Designing a nanobody against a YtkA-like protein

The target is a YtkA-like protein from Bacillaceae, possibly a single domain of it: MFTVKIHEEGAGDLEAETFDVRYQANVVFKEKTLAYSNQTGRYEISLKEDSGEEILVTKVGLGW

The starting binder is a nanobody (VHH): DVQLVESGGGLVQPGGSLRLSCAASGRTSNIEVMGWFRQAPGKEREFIGAIDLELDYLYYALSEKGRFTISRDNSKNTLYLQMNSLRPEDTAVYYCAALALNGGRYELDMYWGQGTLVTVSS

Backbone model:
């Protein structure tokens, strides 16, 4: 299982979605990264496996 | 690490067409996604669309799908934006962006070009 999570600094977790397939999670991670890149806050977006392994992470948003 | 240079902007009449180019240089093997944004005067920067360079997966903002087409050179170093049926409200600075690994195998950073101006006016 792979989880894509969007976290906003100062506000907390905004979205989390879990996928059975890494490919699907990877697509959604990149889609969310693009979508939040123009939002005014400070966002950290992560893709993690159930083991706790962090696969991808990014910081986006206009507040950075 | 990654440098992006846009070109192809200029003055065009309403109804016209333009093709923008974005040349990537530096650590281009680290680029996973390339895309286009634009910013009109007095407005927030707006996502247009992007392509995943490994999967050839296209992400479009729904509102632009009929008139704008994103494509790339087989080399993966150049991204294009074909703009058709241009309108005055398409006047903006158009930015190329890339999402690339920054040396750590887990961290992606966004890189931005300097922009190219497109003016649609009679």
């Amino acid at each position: 299982m792979f989880t894509v999570k969007i976290h906003e600094e100062g506000a907390g977790d905004l979205e989390a979605e879990t996928f059975d397939v890494r490919y699907q999670a990877n697509v959604v991670f990149k889609e969310k990264t693009l979508a939040y890149s123009n939002q005014t806050g400070r966002y950290e977006i992560s893709l993690k496996e159930d083991s706790g392994e962090e696969i991808l992470v990014t910081k986006v948003g206009l507040g950075w | 690490d990654v440098q992006l240079v846009e070109s192809g902007g200029g003055l065009v009449q309403p109804g016209g067409s333009l093709r923008l180019s974005c040349a990537a240089s530096g650590r281009t093997s680290n680029i996973e996604v390339m895309g286009w944004f634009r910013q009109a005067p007095g407005k927030e920067r707006e996502f247009i669309g992007a392509i995943d360079l490994e999967l050839d997966y296209l992400y479009y903002a729904l509102s632009e799908k009929g008139r704008f087409t994103i494509s790339r050179d087989n080399s993966k170093n150049t991204l294009y934006l074909q703009m058709n049926s241009l309108r005055p409200e398409d006047t903006a600075v158009y930015y190329c962006a890339a999402l690339a690994l920054n040396g750590g195998r887990y961290e992606l950073d966004m890189y931005w070009g300097q922009g190219t101006l497109v003016t649609v006016s009679s």

Residues are numbered sequentially along each chain, not by an antibody scheme. All structures and outcomes here are computed rather than measured, so read every effect on binding as a prediction.

The site has two parts. A helical face, from target Y23 to N38, meets the binder's framework and all three binding loops (CDR1 to CDR3). On it, target K30 forms salt bridges with binder E32 and D52, and target L34 lies against binder F37, F47, A50 and Y59. The second part is a target strand around V57, which shares backbone hydrogen bonds with CDR3. Each variant is built from and compared with the working design, the best one so far.

1. If the working design acquires R105V, which direction would binding move? Result: Downward, most likely, and by a lot. Binder R105, in CDR3, only grazes target I55, yet with valine the binder has no reliable placement on the target. So slight a contact does not explain the loss. R105 stays.

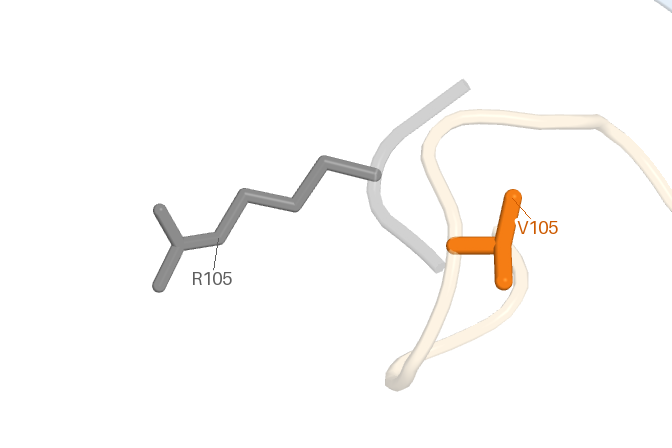
R105V, with the old side chain gray and the new one orange; target residues, blue in close-ups, are too distant to appear here. Dashes in these pictures mark polar contacts in a single prediction; the text goes by what most predictions agree on, which may be fewer bonds.

2. Does N102R weaken binding? Result: No, it is predicted to strengthen it. Neither asparagine nor arginine at this CDR3 position keeps a steady contact with the target, so the contacts leave the gain unexplained. N102R joins the working design.

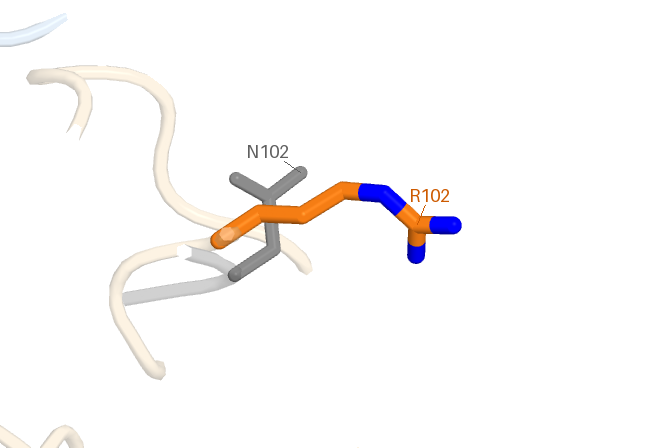
N102R, with no target residue near enough to draw.

3. Does E107R reduce binding to the target? Result: No, predicted binding increases. Both side chains at this CDR3 position rest against target V57. Arginine also brings a positive charge near target K59, which would ordinarily be unfavorable, so these contacts do not account for the improvement. E107R is carried forward.

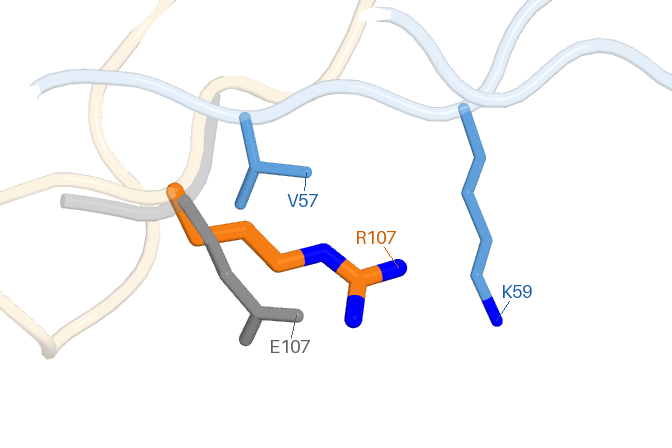
E107R beside target V57 and K59.

4. How would you describe the impact of E32D with L55Y on binding? Result: Strongly negative, most likely. In CDR1, the shorter D32 touches target K30 but loses the salt bridge. In CDR2, L55 lies against target Y23, N26 and V27, whereas tyrosine meets only Y23. Binder R45 also loses a hydrogen bond to target N38. The fit along the helix may be poorer, but neither mutation can be blamed alone. Both are dropped.

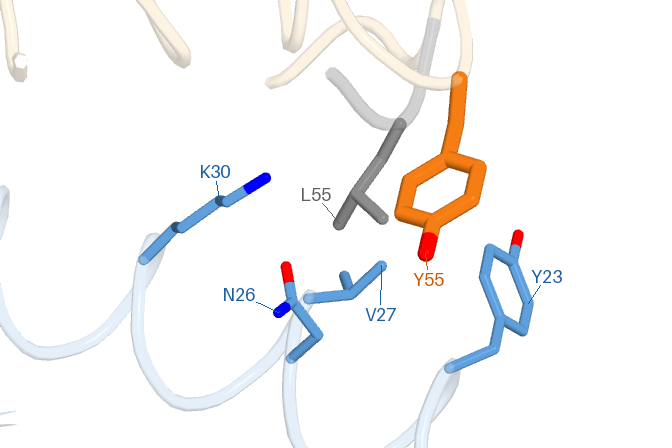
L55Y beside target Y23, N26, V27 and K30.

5. Would V33T make the binder better? Result: Probably not; it looks far worse. Binder V33, in CDR1, sits against target K30, and the threonine variant finds no dependable pose. The two side chains are similar in size, which suggests that a hydroxyl is unwelcome where a methyl group was. V33 stays.

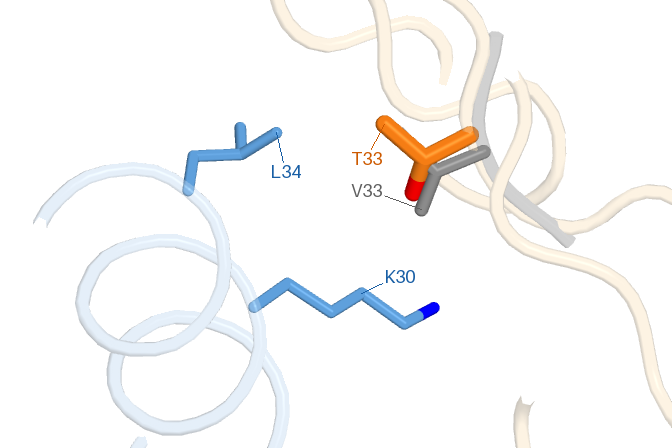
V33T beside target K30 and L34.

6. If the working design acquires Y57G and L99V, which direction would binding move? Result: Sharply downward, most likely. Glycine removes the contact of CDR2 residue Y57 with target V27, while V99 in CDR3 still touches target T33, as leucine does. Elsewhere, binder V33 gains target L34, and binder Y60 gains target E31 and L34. Binder F37 loses target L34, binder Y59 loses target E31, and binder R45 loses a hydrogen bond to target N38. This suggests a shifted fit, with each mutation's share unknown. Neither is kept.

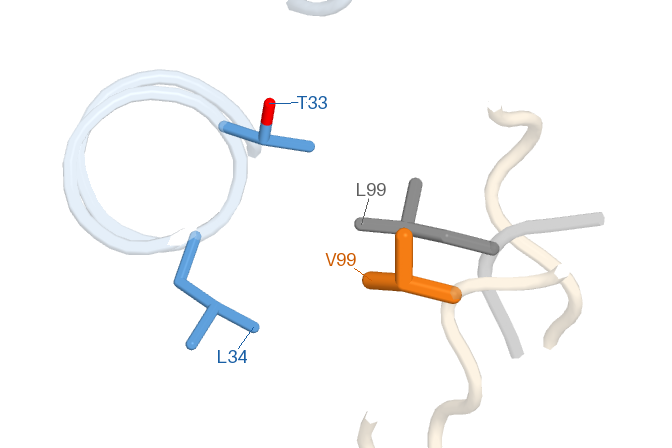
L99V beside target T33 and L34.

7. Does Y59K weaken binding? Result: Yes, it is predicted to weaken it greatly. Binder Y59, in CDR2, covers target E31 and L34. Lysine could in principle pair with that glutamate, but no convincing complex emerges. The broad ring probably suits this surface better than a flexible, charged chain. Y59 stays.

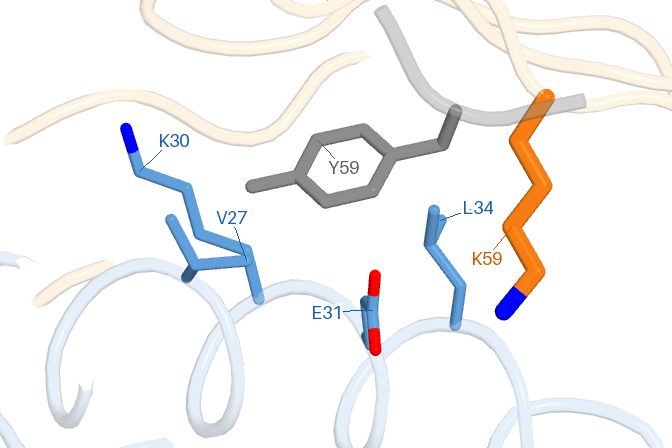
Y59K beside target V27, K30, E31 and L34.

8. Does D52W reduce binding to the target? Result: Yes, a large reduction is expected. Binder D52, in CDR2, forms a salt bridge with target K30, and with tryptophan the binder's position becomes uncertain. The lost charge, the added bulk or both may be responsible. D52W is discarded.

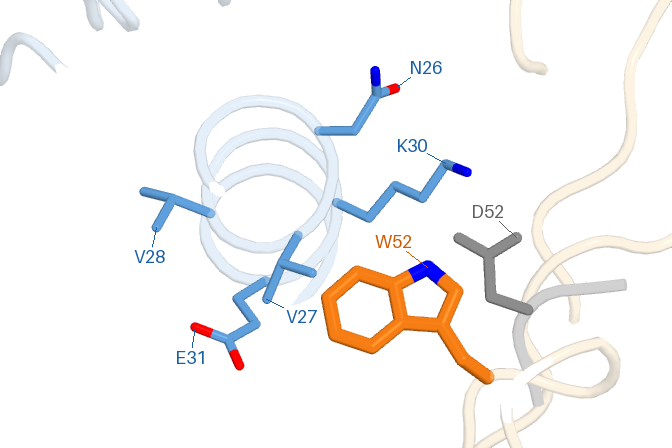
D52W beside target N26, V27, V28, K30 and E31.

9. How would you describe the impact of Y57R on binding? Result: Very negative, most likely. Binder Y57 leans on target V27, and the arginine variant cannot be placed reliably. An aromatic ring is plausibly a better partner for valine than a charged group is, a reading that also fits the glycine in variant 6. Y57 stays.

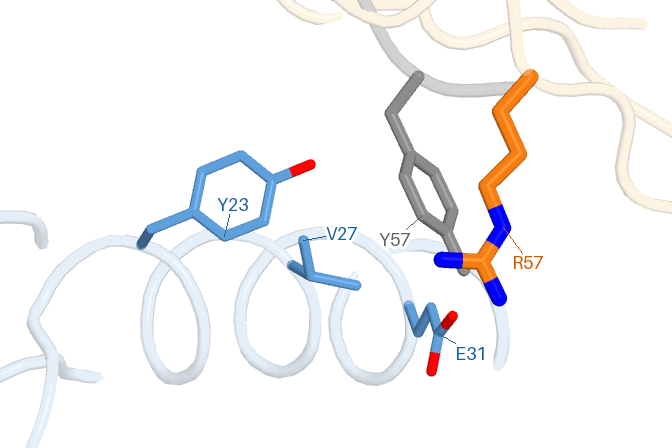
Y57R beside target Y23, V27 and E31.

10. Would L99D make the binder better? Result: Probably not; predicted binding is much worse. Binder L99 contacts target T33, and aspartate leaves no well-defined pose. Burying a charge here may be costly. Valine keeps the contact in variant 6, but that double mutant also fares badly, so it does not establish a substitute. L99 stays.

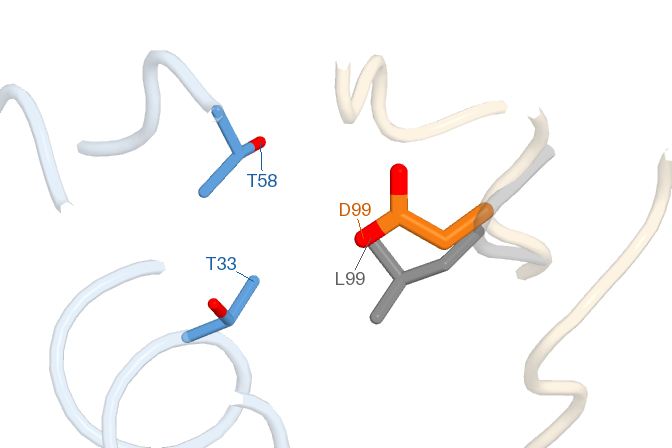
L99D, laid onto the earlier design's pose, beside target T33 and T58.

11. If the working design acquires Y59L, which direction would binding move? Result: Steeply downward, most likely. Leucine keeps the contact with target E31 but loses target L34, while binder L99 picks up target K30 and L34. Hydrophobic character alone seems insufficient at binder position 59, where the reach and flatness of tyrosine may matter. Y59L is dropped.

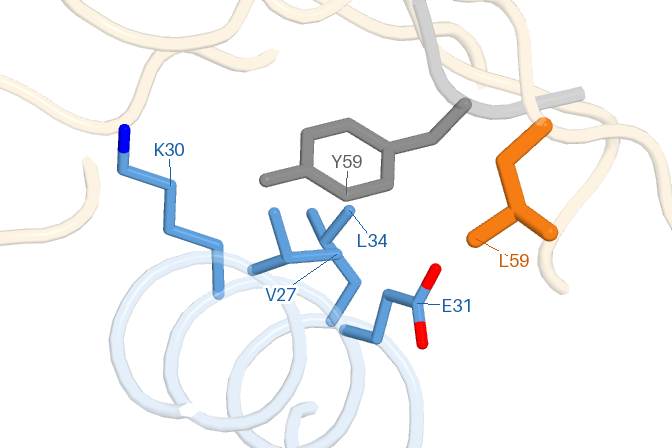
Y59L beside target V27, K30, E31 and L34.

12. Does D52L weaken binding? Result: Yes, modelled binding is far weaker. Leucine cannot reproduce the salt bridge to target K30, and no trustworthy pose is found. Since leucine is much smaller than tryptophan, the missing negative charge is the simplest explanation for both results. D52 stays.

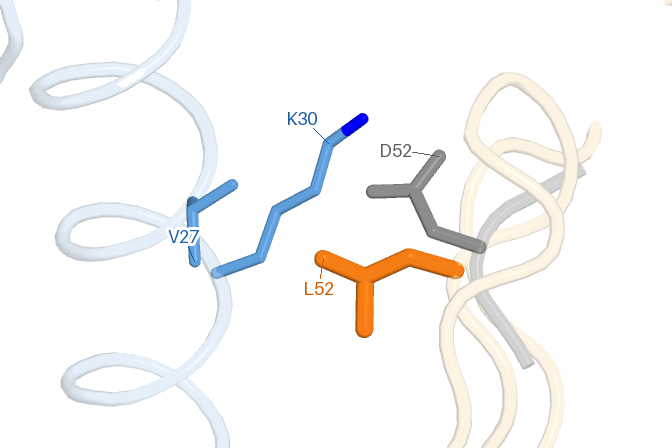
D52L beside target V27 and K30.

13. Does Y59R reduce binding to the target? Result: Yes, it is predicted to reduce it sharply. Without the ring that spans target E31 and L34, the binder again lacks a settled placement. Two positive side chains and one aliphatic side chain all fall short here, pointing to a preference for tyrosine's shape. Y59 stays.

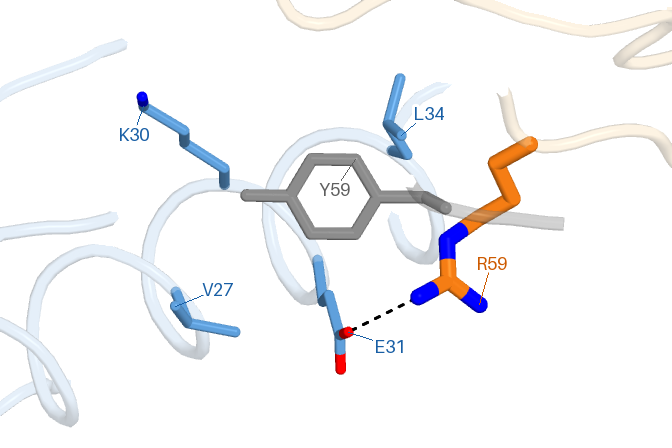
Y59R beside target V27, K30, E31 and L34.

14. How would you describe the impact of R107G on binding? Result: Strongly negative, most likely. Glycine removes the like charge near target K59, but also the side chain resting on target V57, and the complex becomes uncertain. Lost packing or a floppier CDR3 backbone may outweigh any relief from repulsion. R107 stays.

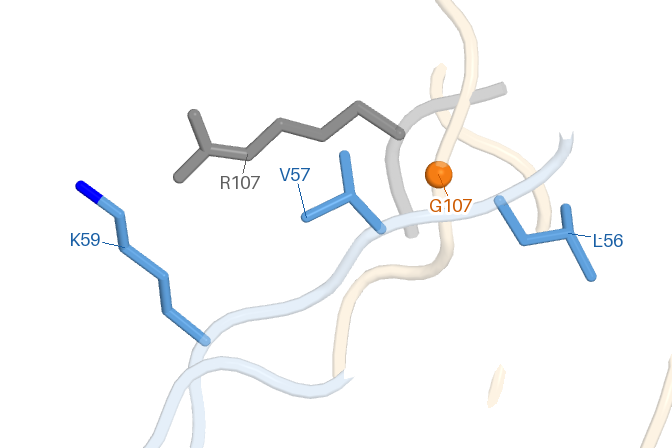
R107G beside target L56, V57 and K59.

15. Would E32D with R107E make the binder better? Result: Probably not; it looks far worse. This time binder D32 keeps the salt bridge to target K30, and binder E107 still touches target V57, without the like charge near target K59. However, binder R45 loses a hydrogen bond to target N38, and binder Y57 leaves target V27. Undoing the gain of variant 3 plausibly contributes, though the two effects are not separated here. Neither mutation is kept.

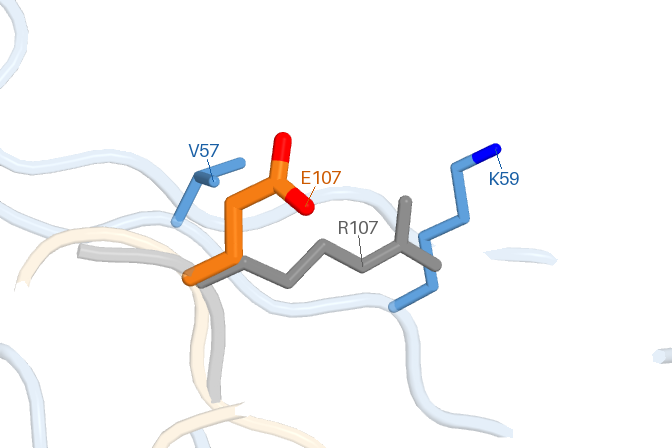
R107E beside target V57 and K59.

16. If the working design acquires Y106A, which direction would binding move? Result: Upward, most likely. Binder Y106, in CDR3, lies against target E54, I55 and V57. Alanine gives up that packing but keeps the backbone hydrogen bond with target V57, and binder Y59 gains a contact with target V27. The backbone seems to be what matters at position 106, and removing the ring may let the binder settle better on the helix. Y106A joins the working design.

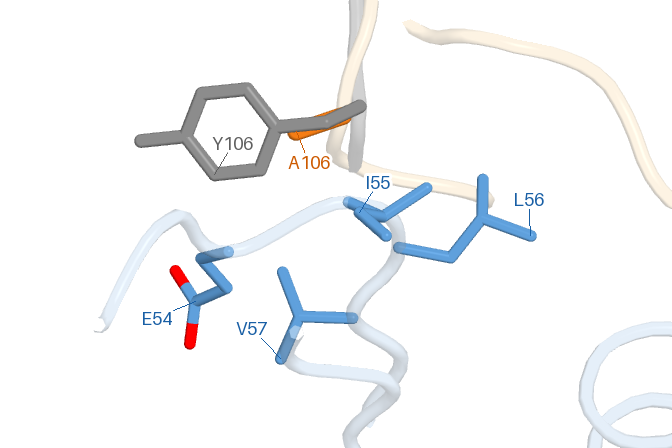
Y106A beside target E54, I55, L56 and V57.

17. Does R105Q weaken binding? Result: Yes, it is expected to. Neither arginine nor glutamine holds a lasting contact with the target, so the contacts offer no explanation. Together with R105V, this hints at an indirect role in loop shape or overall charge. R105 stays.

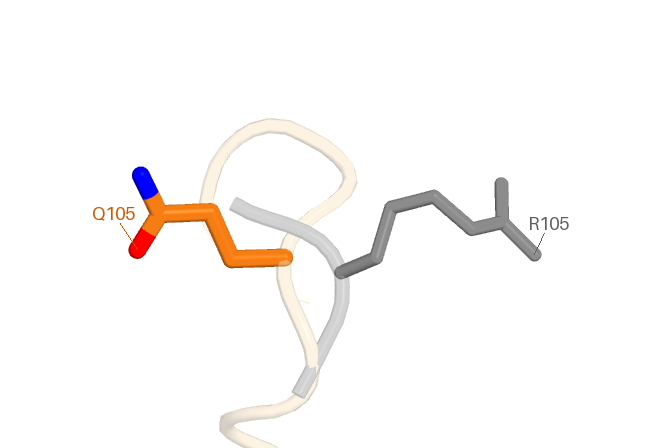
R105Q, with no target residue near enough to draw.

18. Does E32M with L53F reduce binding to the target? Result: No, computed binding increases. Binder position 32 gives up its packing and salt bridge with target K30, and methionine only brushes target L56. Position 53, in CDR2, has no steady target contact as either leucine or phenylalanine. Its neighbor, binder E54, gains a salt bridge to target K30 and a hydrogen bond to target N26. One acid may thus be taking over from another, but neither mutation can be credited alone. Both are carried forward.

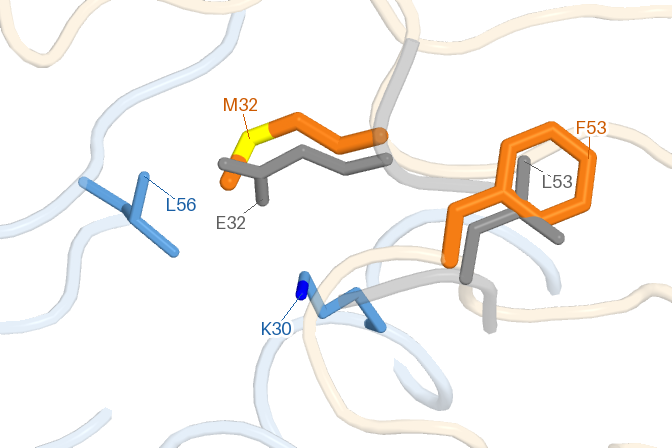
E32M and L53F, with target K30 and L56.

The best design overall is variant 18, which carries E32M, L53F, N102R, Y106A and E107R. It is predicted to bind far better than the start, and its interface is modelled with confidence. In this complex, binder R107 also forms a salt bridge with target E44, a possible reason why arginine is favored despite nearby target K59.

Its sequence is: DVQLVESGGGLVQPGGSLRLSCAASGRTSNIMVMGWFRQAPGKEREFIGAIDFELDYLYYALSEKGRFTISRDNSKNTLYLQMNSLRPEDTAVYYCAALALRGGRARLDMYWGQGTLVTVSS

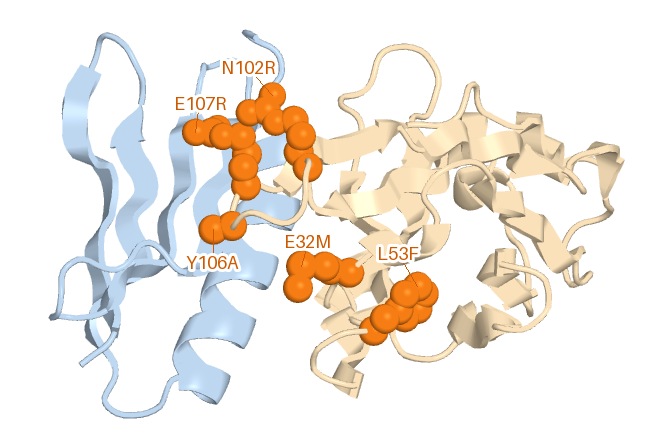
The whole final complex, with the target pale blue, the binder pale orange and the side chains that differ from the start as orange spheres.

What does this target want from a binder? On the helix, the predictions favor acidic partners for target K30, supplied by binder D52 and E54, with nonpolar V33 alongside. They favor tyrosines at binder positions 57 and 59 over target V27, E31 and L34, and leucine at 99 against target T33. Binder L55 covers target Y23, N26 and V27, though it is never changed alone. In the framework, F37 and F47 meet target L34 and R45 hydrogen-bonds to target N38, while M110 in CDR3 touches target S37; substitutions at these four positions are untested.

On the strand, the predictions favor backbone pairing of binder positions 106 and 108 with target V57, with a small side chain at 106 and arginine at 107. Binder L108, also untested, fits against target F29 and L56. Arginines at binder positions 102 and 105 are favored without steady contacts. The changes predicted to be worth avoiding in the binder are removing the acid at 52, adding polarity at 33 or charge at 99, replacing the rings at 57 and 59 with nonaromatic side chains, and putting glycine at 107.